# Design review: a nanobody against an Enterocloster S4 domain protein

The starting design is a 120-residue nanobody that meets its target, an S4 domain protein from Enterocloster, with all three CDR loops and part of its framework. All structures here are modeled, so every effect on binding is a prediction rather than a measurement.

Target sequence: MMKEFLLDWEKDTVEGAIEGLVGMGLVRDAKEFLNLLGRGEVSVEGELLAADDLGGVLYTGDVMKIGQGNFVRFIK

Starting design: QVQLQESGGGLVQPGGSLRLSCTASESISSANAMGWYRQISGKERELVARIEIADDDTDYSDSVKGRFTITRDNTKNTVYLQMNSLKRGDTAVYYCNAILRGRKLHYRIWGQGTQVTVSS

Predicted complex (target, then binder):
């Protein structure tokens, strides 16, 4: 079952979501998320993210893959 | 590049009403959402109201529910915020916002803001 992340419309960027992703156990901490990002192991809707995507906006229905086995769907 | 222009702000007494308008310079039919945020002096910008373009689903912050209504007019690329039963705590700069659809991630654009002042 894919975990669902309730978007905070006031923190709806990739960077703004990190705290919530950590709180859901999808990644150990923010440092690990940034390391995965830098290694090309984070994607949204099948597209790899890079460091310059931290300010990119997430929206309802987007699916993020984190590392090899963690998926999350963003919801409202 | 799409630009947003707000209008309709001003000075109003408590209990009064105002209608804000936000017009996009180009069609927004493919945008994800449009909405209104506000910045109360000395505080961070906060969500007021949002409308999803695909299905007109709306959302409101708790502080404005029942008093504010967001609507849109596709023929004019415009969203409105009807603000009723205004309180002094509603005094803020109100910013129109759109979330424009991107390929992997989306991006947000902002208007310049319009001042609403609720004072007797």
């Amino acid at each position: 079952m894919m975990k669902e992340f309730l978007l905070d419309w006031e923190k709806d960027t990739v960077e703004g979501a990190i705290e919530g992703l950590v709180g859901m156990g999808l990644v150990r901490d923010a440092k690990e998320f940034l390391n995965l990002l830098g290694r090309g192991e984070v994607s949204v809707e099948g597209e790899l993210l890079a460091a310059d995507d931290l300010g990119g906006v997430l929206y309802t229905g987007d699916v993020m893959k984190i590392g090899q086995g963690n998926f999350v769907r963003f919801i409202k | 590049q799409v630009q947003l222009q707000e209008s309709g702000g001003g000075l109003v007494q408590p209990g009064g009403s105002l209608r804000l308008s936000c017009t996009a310079s180009e069609s927004i039919s493919s945008a994800n959402a449009m909405g209104w945020y506000r910045q109360i002096s000395g505080k961070e910008r906060e969500l007021v109201a949002r409308i999803e373009i695909a299905d007109d689903d709306t959302d409101y912050s708790d502080s404005v529910k029942g008093r504010f209504t967001i609507t849109r007019d596709n023929t004019k690329n415009t969203v409105y915020l009807q603000m009723n039963s205004l309180k002094r705590g509603d005094t803020a700069v109100y910013y129109c916002n759109a979330i424009l659809r991107g390929r992997k991630l989306h991006y947000r654009i902002w208007g310049q803001g319009t001042q609403v002042t609720v004072s007797s």

Numbering is sequential along each chain. In the binder's CDR3, I99 and H106 lie against target V57 and Y59, L105 sits among target V14, V44 and L49, and K104 and R108 form salt bridges with target D53 and D12, respectively. CDR1 touches target Y59, CDR2 spans target W9, Y59 and K76, and framework residues Y37 and L47 hydrogen-bond to target W9 and E10.

Each mutant is built on and compared with the reference, the best design so far.

## The CDR3 contact surface

The first mutant combines I99G and K104G, and the prediction, in short, is far worse. Glycine removes the side chains that cover target V57 and Y59 and pair with target D53, and probably loosens the loop. No reliable bound arrangement emerges, and the two effects cannot be separated.

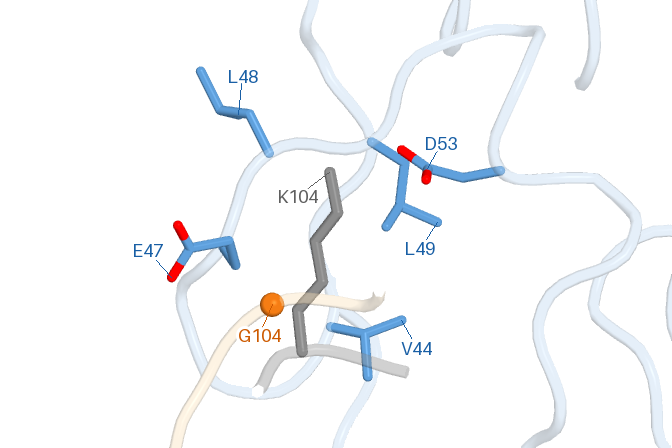
K104G near target E47, L48, L49 and D53, with the old side chain gray, the new one orange and target residues blue. Each close-up shows one of several predicted models, with close polar atoms joined by dashes; the discussion ignores those that don't recur across predictions.

The L105Y mutant's predicted affinity sinks far below the reference. Tyrosine keeps leucine's contacts with target D53 and G56 but loses the hydrophobic cluster of V14, V44 and L49. The ring is probably too bulky for that site.

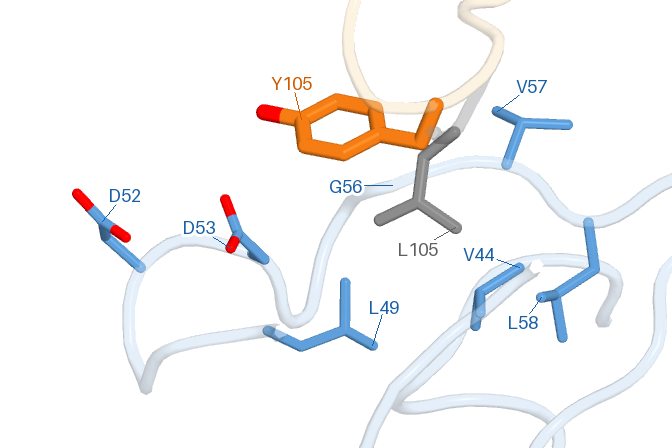
L105Y among target V44, L49, D53 and G56.

After R108I, the computed affinity is much lower. The binder trades its salt bridge to target D12 for packing against target V57, and its E52 loses a hydrogen bond to target Y59. Hydrophobic contact seems a poor substitute for this charge pair.

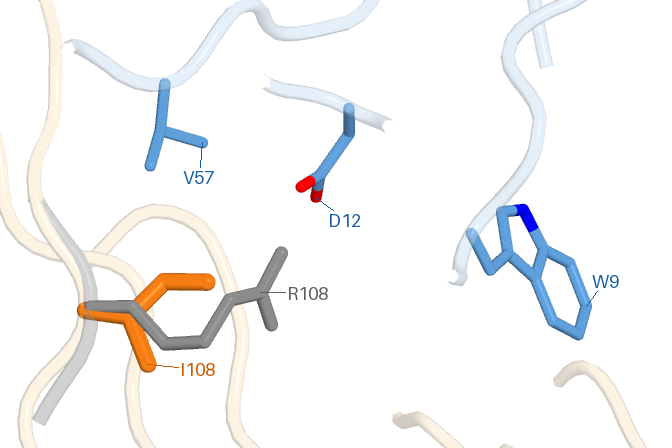
R108I beside target W9, D12 and V57.

With K104R applied, binding is predicted to be reduced. Like lysine, arginine lies against target E47 and L49, hydrogen-bonds to the L48 backbone and pairs with D53, so the contacts do not explain the loss.

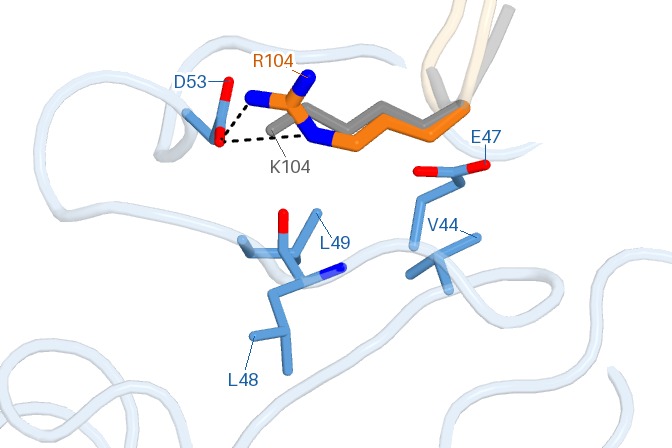
K104R beside target E47, L48, L49 and D53.

Given A33L and L105V, modeled binding stays about level, and neither edit is kept. The shorter valine no longer reaches target V14, V44 or L49, while L33 in CDR1 touches target W9 as well as Y59. That gain may offset a loss, or valine may simply be tolerated.

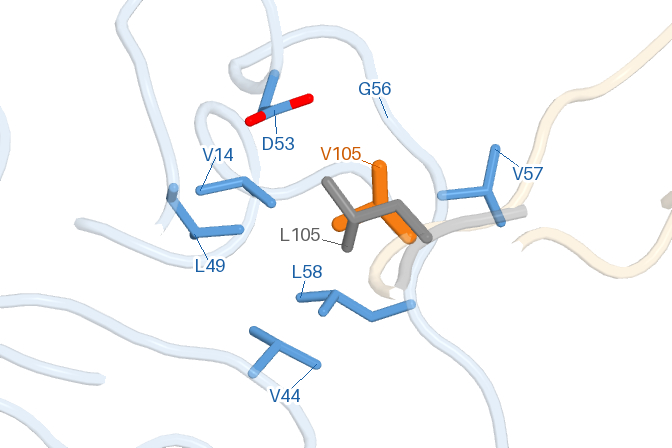
L105V with target V14, V44, L49, D53 and G56.

## CDR2 and the edge of CDR1

Upon E52L, the complex is predicted to form more readily, and this mutant becomes the reference. The CDR2 glutamate hydrogen-bonds to target Y59 and pairs with target K76, whereas leucine rests against target W9. Binder D57 also loses its salt bridge to K76. Covering the tryptophan may be worth more than these polar links, which must compete with water.

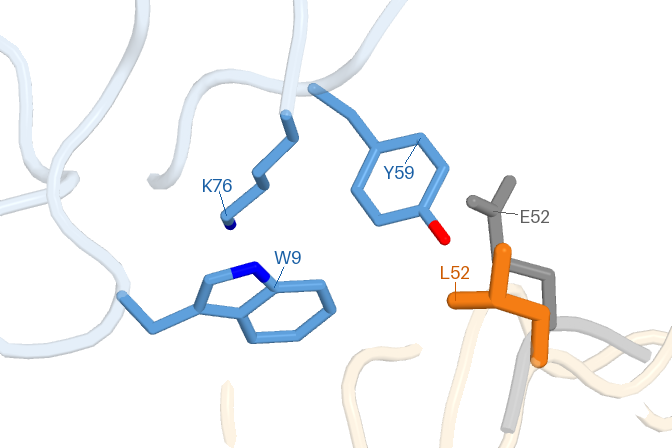
E52L with target W9, Y59 and K76.

For S29L, the prediction in a word is better, and the edit is carried forward. Neither side chain at this CDR1 position touches the target consistently, and binder H106 even loses its hydrogen bond to target D62. The contacts leave the gain unexplained.

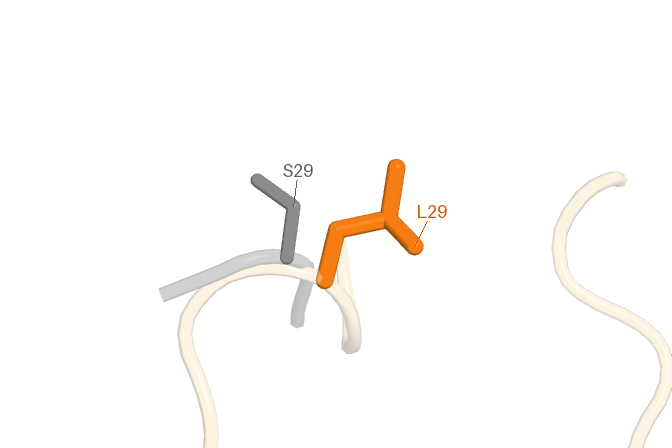
S29L, with no target residue near enough to be drawn.

## CDR3 and CDR1 around target D12, V57 and Y59

The Y107G mutant's expected affinity falls far below the reference. Both residues only graze target V57, yet binder L47 loses its hold on target E10, and binder R108 loses the hydrogen bond it now makes to the target W9 backbone. The tyrosine may support the shape of CDR3.

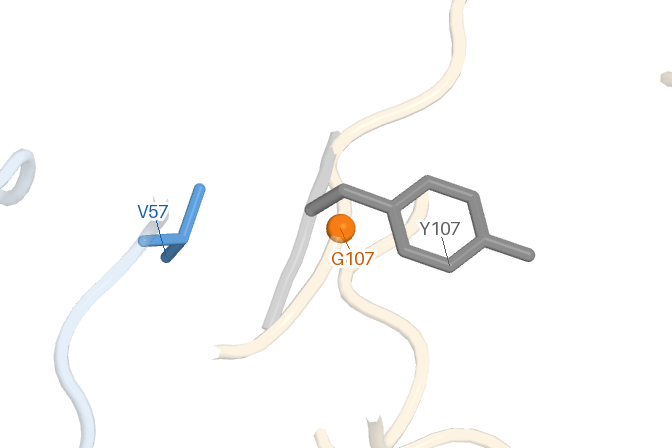
Y107G next to target V57.

After R108M, predicted affinity is much lower. Methionine is long but uncharged, and it only brushes target D12 and V57, without arginine's salt bridge or backbone hydrogen bond. Removing a positive charge from near target K76 apparently does not compensate, nor does a new pairing of binder R50 with target D12.

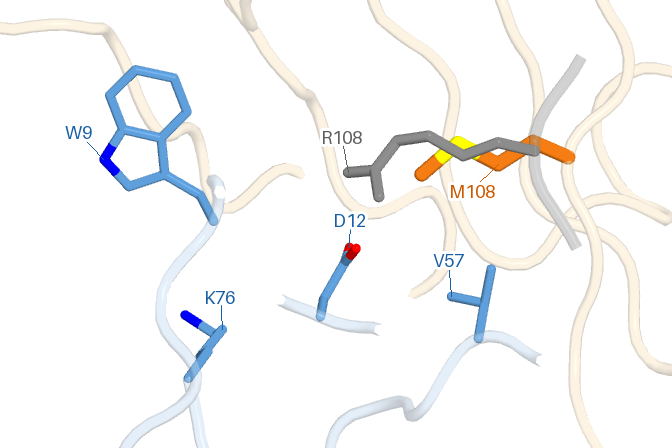
R108M with target W9, D12, V57 and K76.

With N32M applied, binding is predicted to be maintained, and the reference stays as it is. Both CDR1 residues lie against target Y59. The mutant regains a hydrogen bond to Y59 seen in the starting design, but this uses the binder's backbone and needs no methionine.

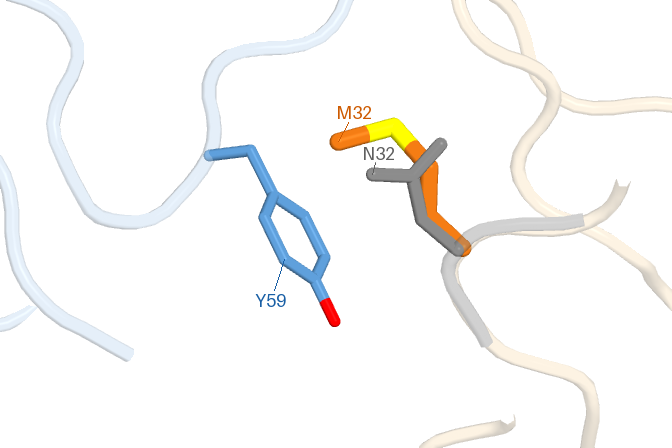
N32M against target Y59.

Given N32H and R108Y, computed binding drops sharply. Histidine preserves the contact with target Y59. Tyrosine hydrogen-bonds to target D12 and touches T13 and V57, but cannot form a salt bridge. The missing charge is the likelier cause, judging by the single edits at 108.

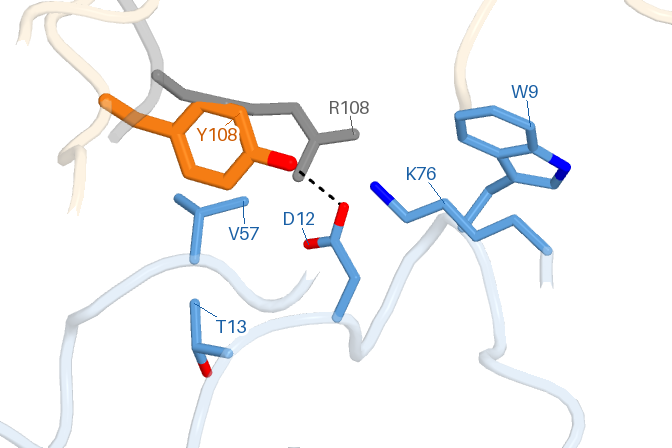
R108Y with target W9, D12, T13 and V57.

Upon I99T, the complex is expected to form far less readily. Isoleucine spans target W9, V57 and Y59 in the reference, while the smaller, polar threonine hardly reaches V57. Framework hydrogen bonds to target W9 and E10 also disappear, suggesting that I99 helps seat the wider interface.

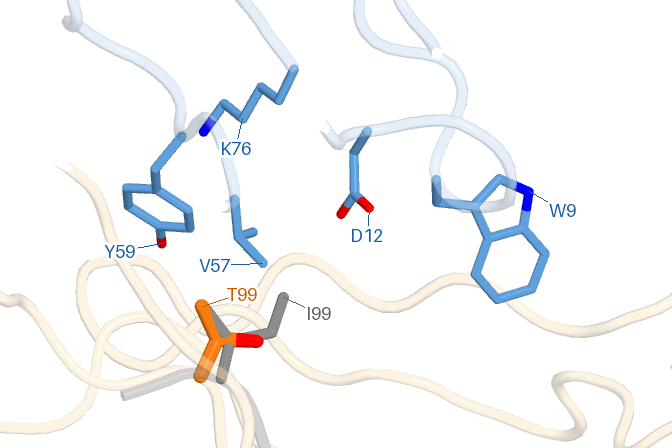
I99T among target W9, V57 and Y59.

## The face around target W9

For R50N with R108L, the predicted verdict is far worse. Asparagine in CDR2 keeps the contact with target W9, but leucine at 108 exchanges the bonds to target D12 and W9 for packing on V57. This resembles the other replacements of R108, although R50N may contribute.

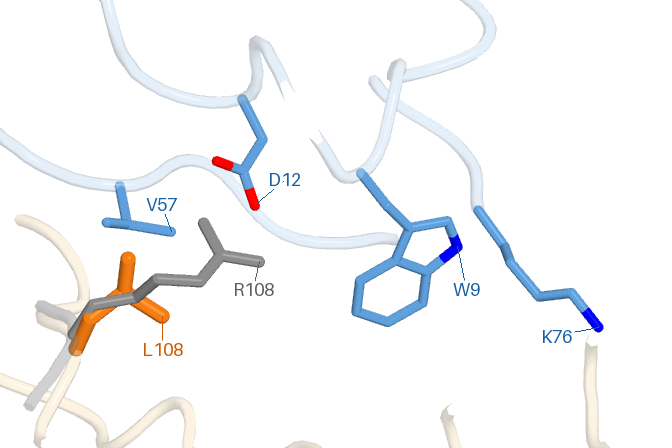
R108L near target W9, D12 and V57.

The mutant carrying A31I and R50L has a predicted affinity above the reference, and both edits are kept. Position 31 in CDR1 makes no lasting target contact before or after. L50 stays against target W9, binder D59 gains a hydrogen bond to that tryptophan, and binder L52 and D57 now touch target K76. A nonpolar neighbor may suit W9 better than arginine does, but neither edit is tested alone.

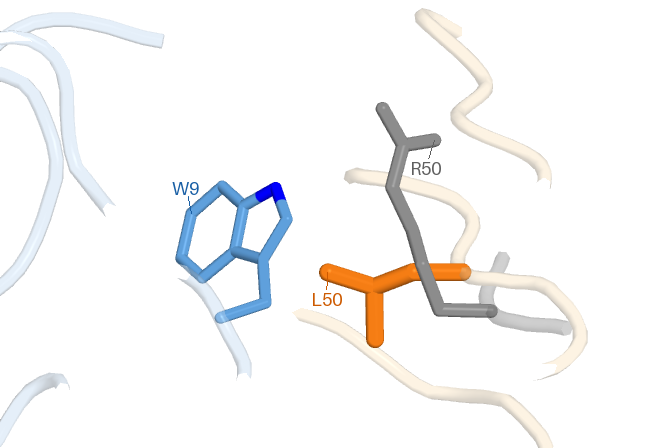
R50L against target W9.

## Contacts across the CDR loops

After L50M and L105G, modeled affinity is much lower. Methionine still touches target W9, whereas glycine gives up all of leucine's packing, including target V14, V44 and L49. The vacated site and a more flexible CDR3 are plausible causes, though L50M cannot be excluded.

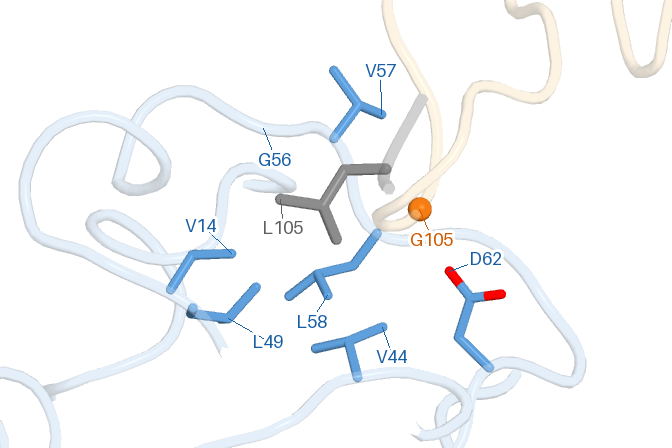
L105G with target V14, V44, L49 and V57.

With L50R and L52R applied, predicted binding is reduced. Both arginines still contact target W9, and R52 hydrogen-bonds to the backbone of target K76, but binder D59 loses W9 and binder D57 loses K76. Positive charges may be less welcome than leucines on this face, close to a target lysine.

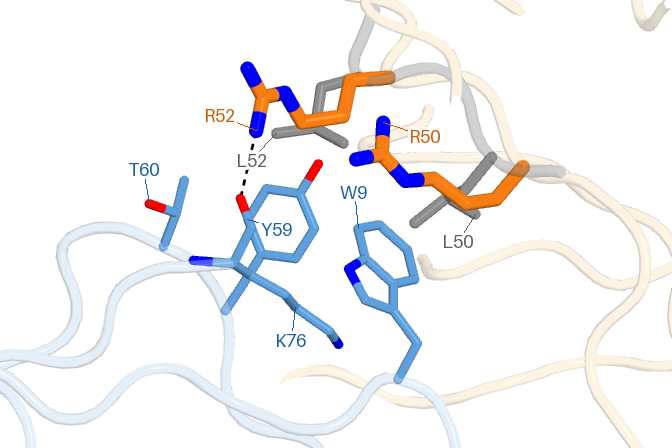
L50R and L52R with target W9, Y59, T60 and K76.

Given N32Y and Y107P, expected binding drops steeply. In the reference, binder N32 engages target Y59 and binder Y107 skims target V57, but the mutant has no dependable pose to compare. Proline may distort CDR3, and the new tyrosine may crowd CDR1.

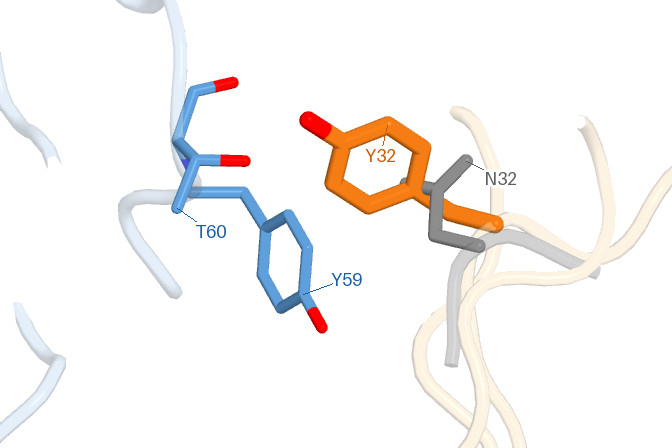
N32Y near target Y59 and T60.

Upon D59L and H106L, the complex is predicted to form much less readily. Binder L59 touches target W9 but loses aspartate's hydrogen bond. Binder L106 keeps histidine's backbone bond to target V57 and its packing on V57 and Y59, yet neighboring L105 slips away from target V14 and D53. Either change could account for the loss.

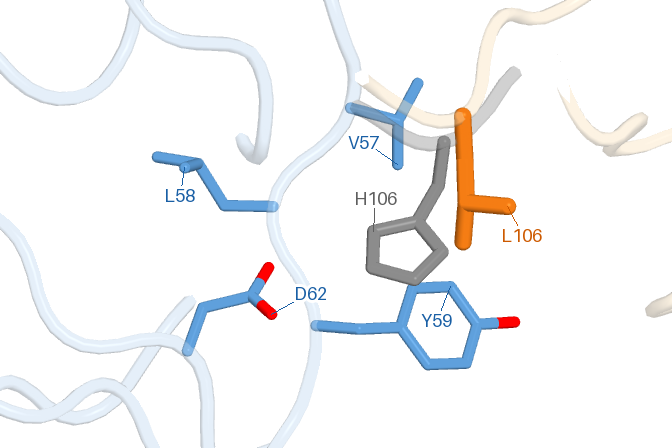
H106L along target V57, L58, Y59 and D62.

## The whole interface

The best design carries S29L, A31I, R50L and E52L, with CDR3 unchanged. It is predicted to bind far better than the starting design, and its interface is modeled with confidence.

Final design: QVQLQESGGGLVQPGGSLRLSCTASESILSINAMGWYRQISGKERELVALILIADDDTDYSDSVKGRFTITRDNTKNTVYLQMNSLKRGDTAVYYCNAILRGRKLHYRIWGQGTQVTVSS

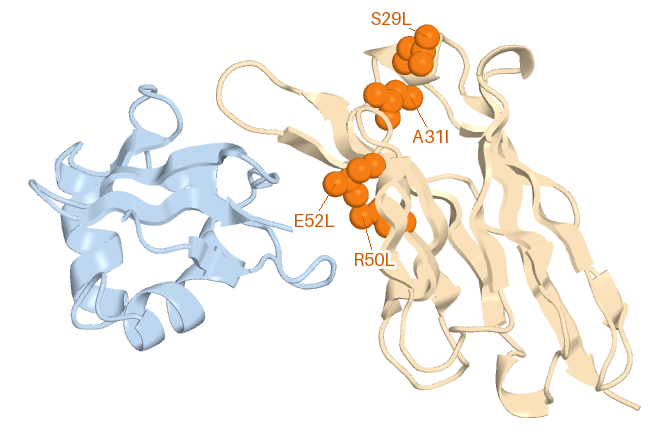
The final complex, with the target pale blue, the binder pale orange and the side chains changed by S29L, A31I, R50L and E52L as orange spheres.

The predictions favor a CDR3 that pairs its backbone with target V57 through H106 and offers aliphatic side chains on either side: I99 against target W9 and Y59, and L105 among target V14, V44 and L49. They also favor arginine at 108 for target D12, and lysine over arginine at 104 for target D53.

Around target W9, the preferred arrangement has leucines at binder positions 50 and 52, with hydrogen bonds from binder Y37 and D59 and packing from framework L47. Position 32, facing target Y59, accepts asparagine or methionine. Residues with little or no contact also count, since the models prefer leucine to serine at 29 and tyrosine to glycine at 107.

The predictions argue against an uncharged residue at 108, a small or polar one at 99, and a bulky ring at 105. With less certainty, because the evidence comes from paired edits, they also disfavor glycine at 104 or 105, proline at 107, arginines at both 50 and 52, and leucines at both 59 and 106.